Researcher: The binder covers a mostly helical surface of a PatA-like N-terminal domain-containing protein from Leptolyngbyaceae, with hydrophobic side chains in the middle and charged ones around the rim.

The target sequence is: MNPEMTKLTHDLMALSQQRATGELVVRYKNEAVPAWKLYFYMGRLVYATGGSHSVRRWYRAIKQHCPDLLNSSWLNNANATEQPWEVDLLNQMVAQNLITTAQAKLITQSIVQEVMFALIEETVPDQSVETQCQNCPT

The starting minibinder, 70 residues long, is: MSSKKKKKKAESILLLIKVLAELFSDEGNKKKKKEFIKKFLSVAIRRAKKKGNKEEAEFLEKEFYKLNSQ

Predicted starting complex, target first:
Amino acid sequence: MNPEMTKLTHDLMALSQQRATGELVVRYKNEAVPAWKLYFYMGRLVYATGGSHSVRRWYRAIKQHCPDLLNSSWLNNANATEQPWEVDLLNQMVAQNLITTAQAKLITQSIVQEVMFALIEETVPDQSVETQCQNCPT
Amino acid sequence: MSSKKKKKKAESILLLIKVLAELFSDEGNKKKKKEFIKKFLSVAIRRAKKKGNKEEAEFLEKEFYKLNSQ
């Protein structure tokens, strides 16, 4: 029996098969919910962000993997100059030896995992999901 | 919604979970892929129960059990 394939599932499979590099923007038709953004490099999912409560998600990942940085002077004063802002901050933290590359990977994985949980929780049955790939082959 | 339509929707959720787990795991790492499928299934089962989608929850729980027996 062939399972019913959602547009999101189809687009994810296509991006992987095409070894695409770019940004997949996932929007629900409800304009009140911020879009999700999934980042691909050569068909691999390398980051995910967006949706509601992204700052709270960031601090949860910090609390889990490097709790000593919570309420630190550095983190309270940190500014991202590039998007995605979480990746920019992680790169700065590694460059300043505040965290290791291993910790940065764990934080990234926690954030991406929470985004995946949110996509699963918000997937159908009755919501229309629209996807748009930026910088992807058309 | 008919029982058959609810089962088809549960199967589409399972496919999405498998695709996400594949994308999230390292290539060739079957143990991590299986671990993520279990985690994502747990979220989907909890969602199905909260919404009262009993058939969806039962289908997904059976798939979860199959993974634990492997």

Modeller: Every structure and binding outcome here is a computational prediction, and none comes from an assay. The binder's first helix lies across target M5, T9, L12, M116 and I120, its second meets target F117 and E121, and the loop between them reaches target R19 and R44.

Researcher: The first trial is E22->K, at a binder position with no steady target contact. Is predicted binding tighter or looser?

Modeller: Neither; it is about the same. The lysine only grazes target S16, apparently adding little, and the starting sequence remains the working design.

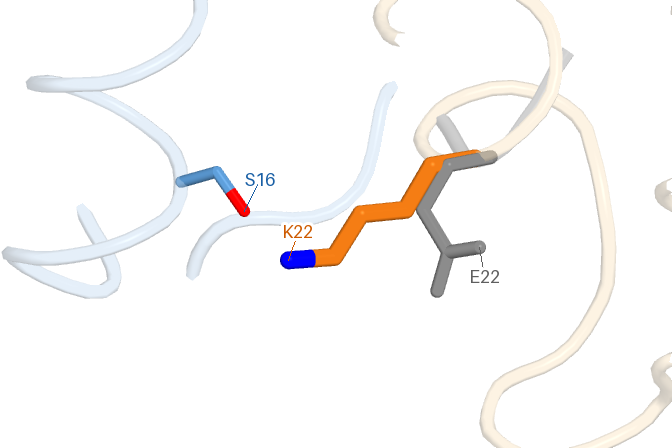
E22->K is shown beside target S16, with the old side chain gray, the new one orange and target residues blue. In every panel, a dashed line is a polar contact in that particular model; the text counts only contacts that most of the models share.

Researcher: Could S12->Y + L15->N + I17->Y + R46->K cost some grip? Binder L15 rests on target M5 and T9, and I17 on target I120. Binder S12 brushes target E4 and T6, and R46 brushes target E121.

Modeller: Yes, the predicted grip loosens, so the edits are dropped. The pose shifts: binder Y12 meets target T6, Y17 meets target M116 and I120, N15 hardly reaches target T9, and K46 has no steady partner. Lost leucine packing or crowding by the tyrosines could be responsible.

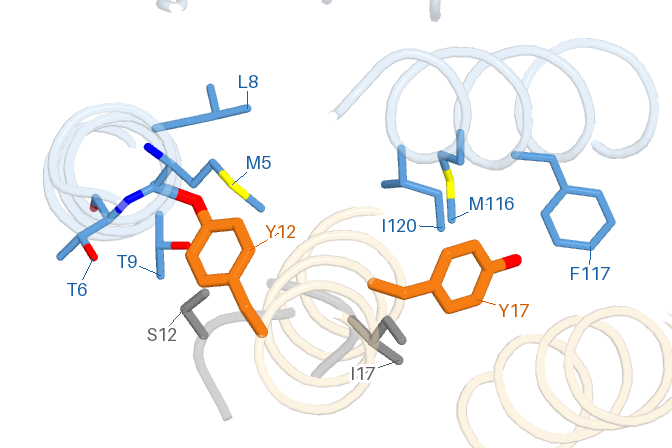
S12->Y and I17->Y are shown with target T6, M116, I120 and their neighbours.

Researcher: What does E11->R do to complex formation? Binder E11 has no lasting contact with the target.

Modeller: Complex formation is predicted to be favoured, and R11 joins the working design. The arginine lies against target E4. Replacing a negative charge with a positive one near that glutamate probably explains the gain.

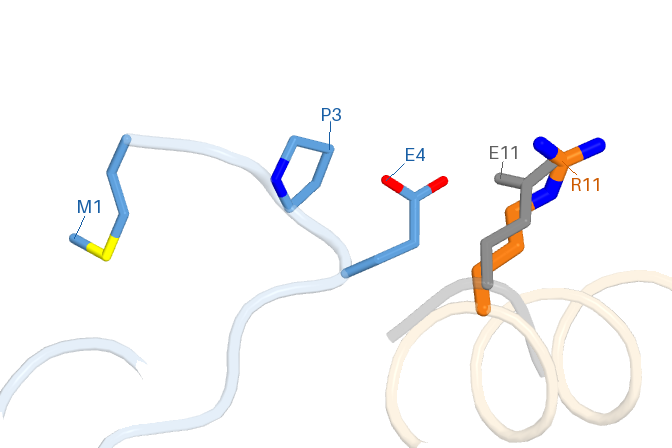
E11->R is shown with target M1, P3 and E4.

Researcher: Next is K8->M + I17->L + K32->Y + R47->F. Binder K8 lies against target E4, I17 against target I120, and K32 grazes target Q109. Binder R47 pairs with target E121 and hydrogen-bonds to the backbone of target F117. Tighter or looser?

Modeller: Predicted binding is far looser, and the set is discarded. Binder M8 meets target P3 and P125, L17 keeps target I120, and Y32 hydrogen-bonds to target Q113. However, F47 finds no partner, and the binder loop loses its salt bridges to target R19 and R44. The combined loss of polar contacts may be the cause.

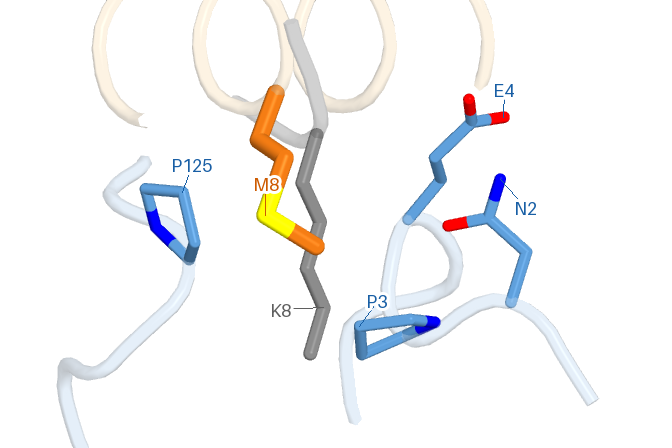
K8->M is shown with target N2, P3, E4 and P125.

Researcher: Could S12->H + D26->Y + F40->M + K51->Y weaken the hold? Binder S12 hydrogen-bonds to the backbone of target E4, and binder F40 covers target M116, F117 and I120. Binder D26 and K51 form salt bridges with target R44 and E121, respectively.

Modeller: No, the predicted hold stays about as before, as does the working design. Binder H12 keeps the backbone bond, M40 still covers target F117 and I120, and neither tyrosine makes steady contact. The pose shifts, bringing binder F36 onto target Q113 and M116 and binder E27 to target K105, which may offset the lost salt bridges.

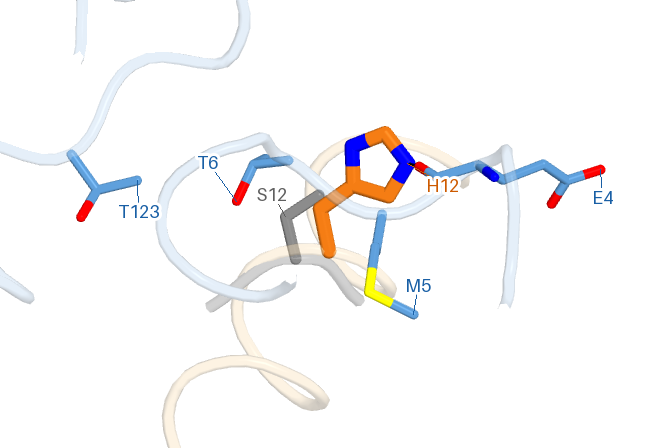
S12->H is shown with target E4, M5, T6 and T123.

Researcher: How does M1->I + L15->D + E27->D + K39->Q affect complex formation? Binder M1 is free of the target, L15 touches target E4 and M5, and E27 pairs with target R19. Binder K39 hydrogen-bonds to target Q113 and leans on target F117.

Modeller: It is predicted to be disfavoured, so none is kept. Binder I1 stays free and Q39 preserves the lysine's contacts, but the shorter D27 misses target R19. Binder D15 trades its packing for a hydrogen bond to target N2, while R11 and S12 lose target E4. An acid so close to that glutamate is a plausible culprit, though it is not tested alone.

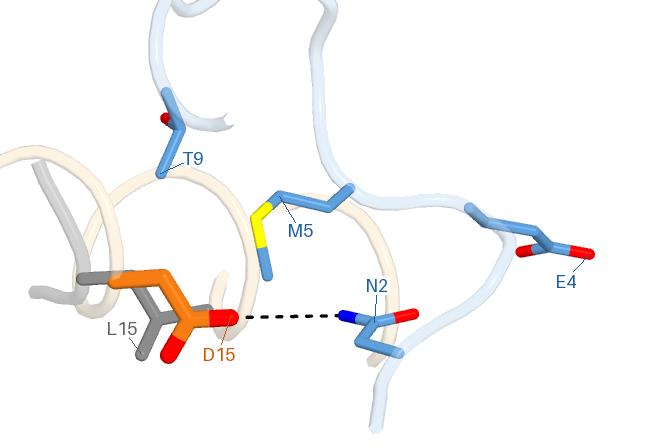
L15->D is shown with target N2, E4, M5 and T9.

Researcher: Binder K5 forms a salt bridge with target D126. Does K5->V bind more tightly or more loosely?

Modeller: More loosely, in the prediction, so the lysine stays. Valine makes no steady contact, and the distant bridge between binder D26 and target R44 also disappears. Losing the charge pair may contribute in this design.

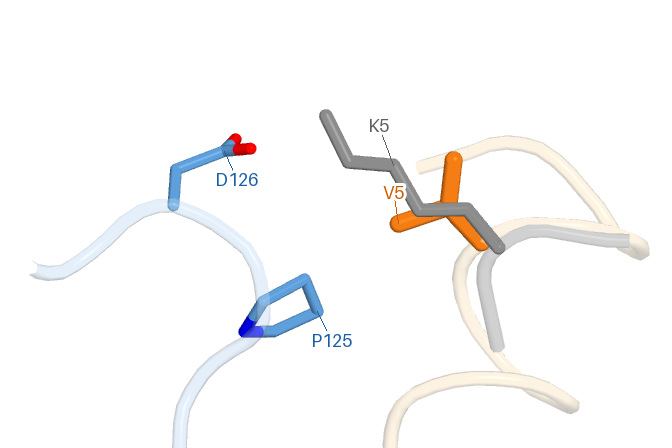
K5->V is shown with target P125 and D126.

Researcher: Could E22->H + L23->I + F24->M + F36->Y cost some grip? Binder E22 skims target R44, and F36 skims target Q113. Binder L23 contacts target L12, S16 and F40, with a backbone hydrogen bond to target L45. Binder F24 sits on target Q109, V112, Q113 and M116.

Modeller: No, the predicted grip tightens, and all these edits enter the working design. Binder H22 hydrogen-bonds to target S16. Binder I23 nestles against target F40 and L45, keeping the backbone bond, M24 rests on target V112 and M116, and Y36 still only skims target Q113. The new hydrogen bond or a better hydrophobic fit could help, but no single edit can take the credit.

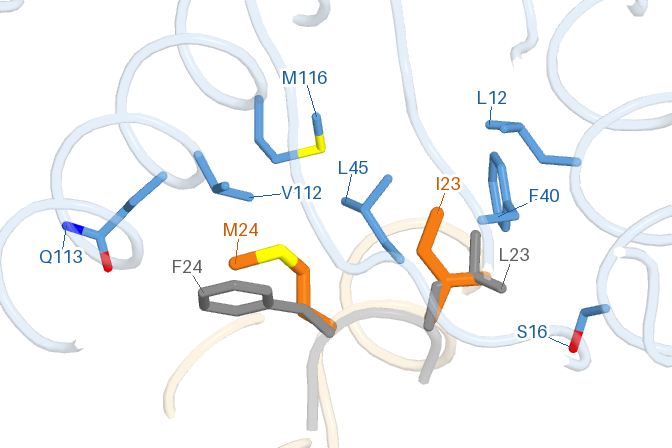
L23->I and F24->M are shown with target F40, L45, V112, M116 and nearby residues.

Researcher: In this working design, binder K5 has no steady partner. What does K5->E do to complex formation?

Modeller: It is predicted to leave it essentially unaffected and is not adopted. The glutamate also stays clear of the target. Unlike the valine edit, this one has no salt bridge to break, which may explain why even a charge reversal is tolerated.

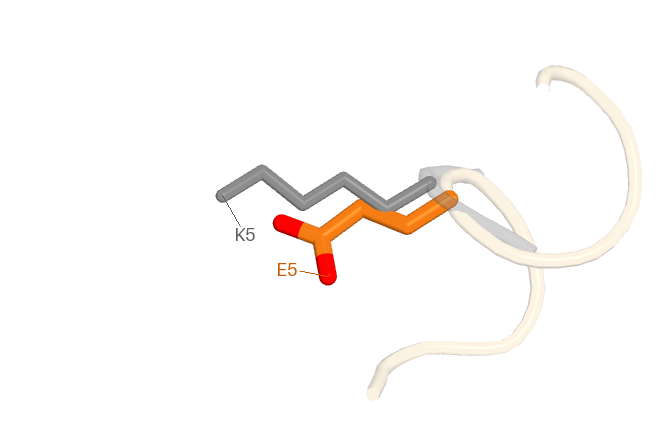
K5->E is shown, with no target residue close enough to draw.

Researcher: Binder F40 lies over target M116, F117 and I120. Is F40->Q tighter or looser?

Modeller: Far looser, according to the model, so phenylalanine stays. Glutamine merely brushes target F117, and binder M24 loses target M116. Since methionine was tolerated here alongside other edits, the patch probably needs hydrophobic bulk more than an aromatic ring as such.

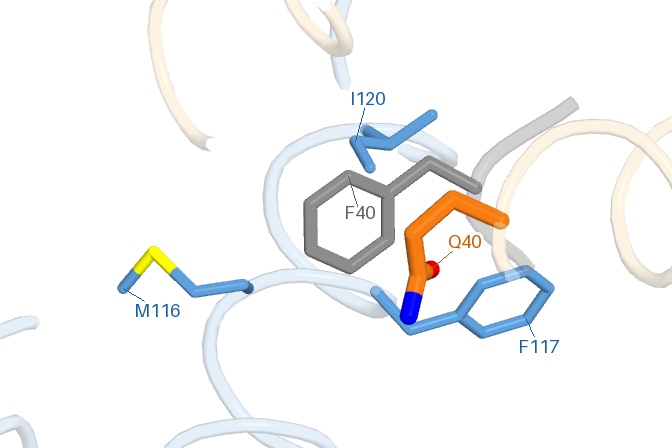
F40->Q is shown with target M116, F117 and I120.

Researcher: Could L20->M loosen the hold? Binder L20 sits against target M116 and I120.

Modeller: No, the modelled hold is about the same, and leucine remains. Methionine keeps those partners and also reaches target L119. A flexible hydrophobic chain of similar size seems to serve equally well.

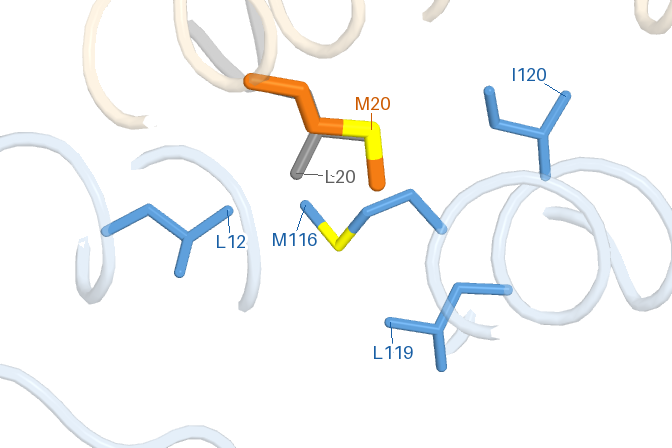
L20->M is shown with target L12, M116, L119 and I120.

Researcher: Binder A44 only just reaches target I120. How does A44->W affect complex formation?

Modeller: It is predicted to be disfavoured, and alanine stays. Tryptophan presses against target I120 and E121, while binder R47 exchanges its hydrogen bond to the backbone of target E121 for a salt bridge. Binder K8 loses target E4, and D26 loses target R44. The large ring may nudge the binder out of its seat.

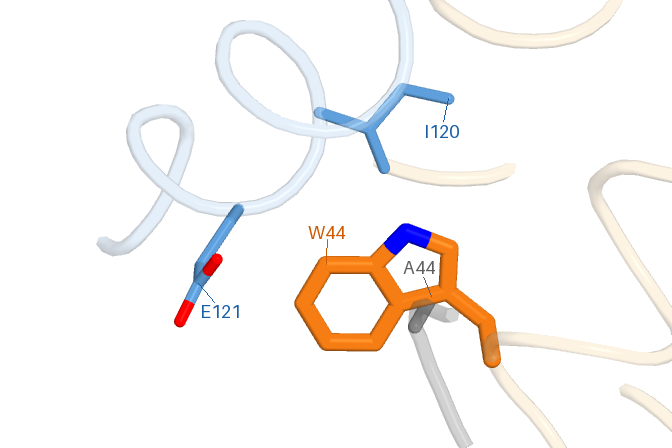
A44->W is shown with target I120 and E121.

Researcher: Is R11->K + L15->M + L20->Y + A44->Q tighter or looser? Binder R11 lies along target E4 and forms a salt bridge with it. Binder L15 covers target M5 and T9, L20 covers target M116 and I120, and A44 grazes target I120.

Modeller: It is predicted to be much looser and is set aside. Binder K11 touches target E4 without the salt bridge, and M15 scarcely meets target M5. Binder Y20 contacts target L12, M116 and I120, and Q44 also meets target I120. Weaker contacts near the target's N-terminus and polar bulk on the hydrophobic patch could both contribute.

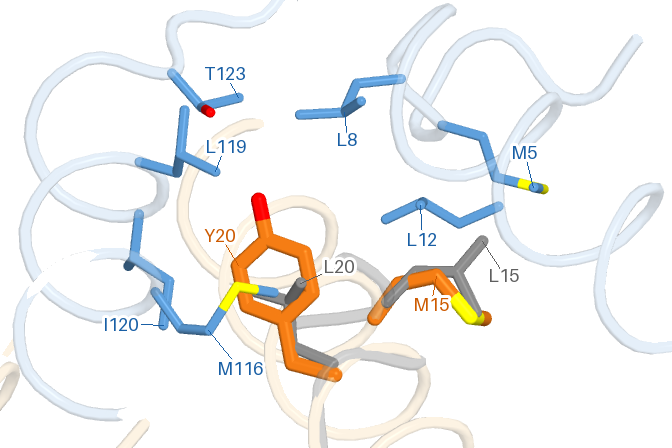
L20->Y and L15->M are shown with target M5, L12, M116, I120 and surrounding residues.

Researcher: Binder K8 rests against target E4. Could K8->R cost some grip?

Modeller: No, the predicted grip stays about as it is, and so does the working design. Arginine rests on the same glutamate, so these long, positive side chains appear interchangeable here.

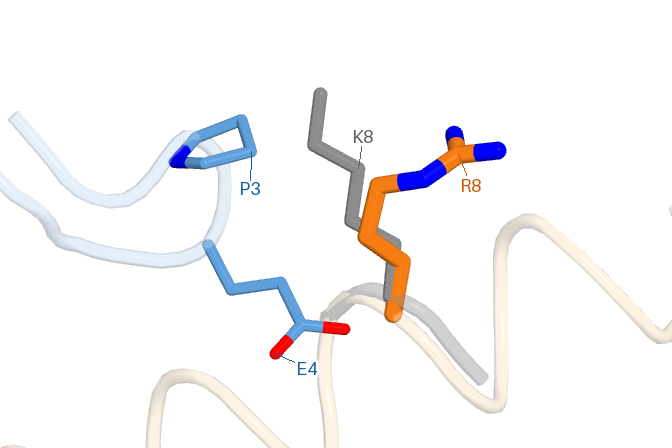
K8->R is shown with target P3 and E4.

Researcher: Binder K39 hydrogen-bonds to target Q113. What does K39->W do to complex formation?

Modeller: It is predicted to be disfavoured, so lysine remains. Tryptophan lies against target Q113 and F117 without the hydrogen bond, and binder D26 loses target R44. The rigid ring may fit poorly, though the contacts do not settle the reason.

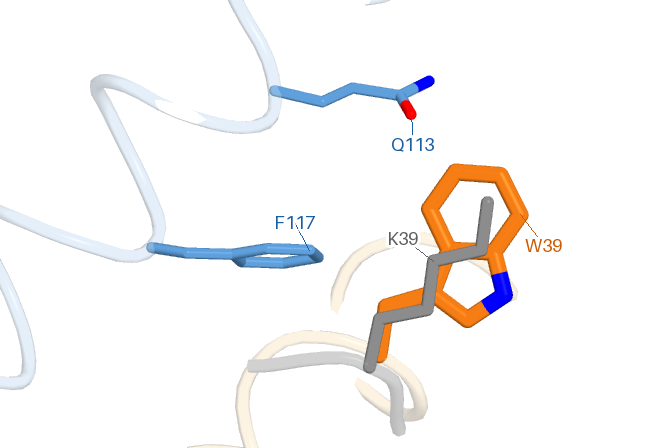
K39->W is shown with target Q113 and F117.

Researcher: Is K9->V + I13->L + E27->P + K39->L tighter or looser? Binder K9 leans on target P125, I13 brushes target V124, E27 pairs with target R19, and K39 bonds to target Q113.

Modeller: Neither; predicted binding is similar, and the edits are not kept. Binder V9 retains target P125, L13 meets target T123, P27 meets target R44, and L39 meets target F117. New packing may compensate for the lost polar contacts. That also suggests tryptophan's problem at binder position 39 goes beyond the missing hydrogen bond.

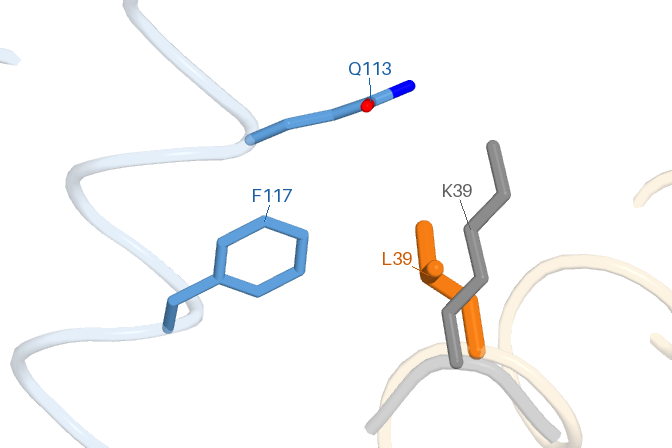
K39->L is shown with target Q113 and F117.

Researcher: Could I23->V + S25->G + R46->L + R47->H weaken the hold? Binder I23 touches target F40 and L45, with its backbone bonded to the latter. Binder S25 grazes target R44 and R46 grazes target E121, while R47 lies on that glutamate and bonds to its backbone.

Modeller: No, the computed hold hardly changes, and the working design stands. Binder V23 preserves the isoleucine's contacts, and the backbone of G25 hydrogen-bonds to target R44. Binder L46 has no steady partner, and H47 still lies on target E121 without the hydrogen bond. The retained packing seems sufficient in this combination.

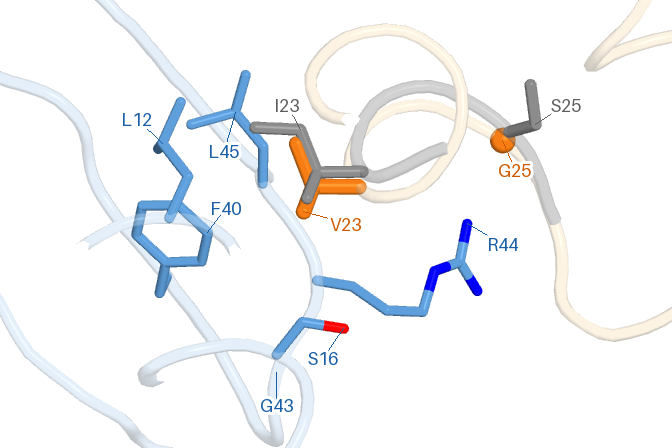
I23->V and S25->G are shown with target F40, R44, L45 and adjacent residues.

Researcher: How does S12->N + L16->T + V19->Y + L20->V affect complex formation? Binder S12 bonds to the backbone of target E4, and L16 contacts target L8 and V124. Binder V19 sits on target T9, L12 and M13, and L20 on target M116 and I120.

Modeller: It is predicted to be strongly disfavoured, and the edits are dropped. The model cannot place this binder reliably, so its contacts are unknown. Shrinking the leucines while enlarging the valine probably spoils the fit of the first helix's hydrophobic face.

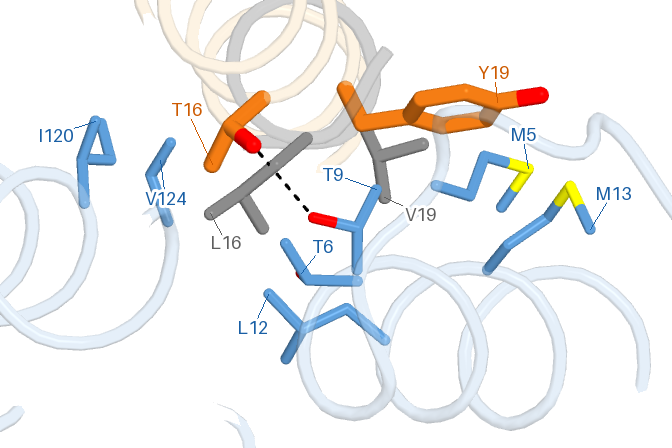
L16->T and V19->Y are shown with target T9, L12, M13, V124 and neighbouring residues.

Researcher: Which design comes out best overall?

Modeller: The one carrying E11->R + E22->H + L23->I + F24->M + F36->Y. It is predicted to bind better than the start, with a confidently modelled interface.

Its sequence is: MSSKKKKKKARSILLLIKVLAHIMSDEGNKKKKKEYIKKFLSVAIRRAKKKGNKEEAEFLEKEFYKLNSQ

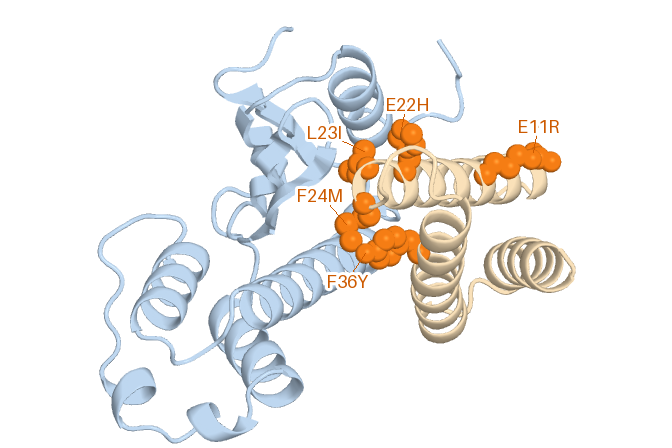
The whole final complex is shown with the target pale blue, the binder pale orange and the side chains that differ from the start as orange spheres.

Researcher: What does this target want from a binder?

Modeller: The predictions favour a closely fitted hydrophobic face. Binder position 40 needs a large nonpolar side chain over target M116, F117 and I120, with leucine or methionine at 20 and methionine fitting at 24. Aliphatic residues at binder 15, 16, 17 and 19 cover target M5, L8, T9, L12, M13 and I120, although that evidence comes from combined edits. A branched aliphatic residue at binder 23 suits target F40 and L45.

Around the rim, the predictions favour arginine at binder 11 beside target E4, and histidine at 22 by target S16 belongs to a favourable combination. The salt bridges from binder 26 and 27 appear replaceable when other contacts form. They argue against glutamine at binder 40, tryptophan at 39 or 44 and, less certainly, polar residues at 15. Added bulk can touch more of this target and still lower predicted binding.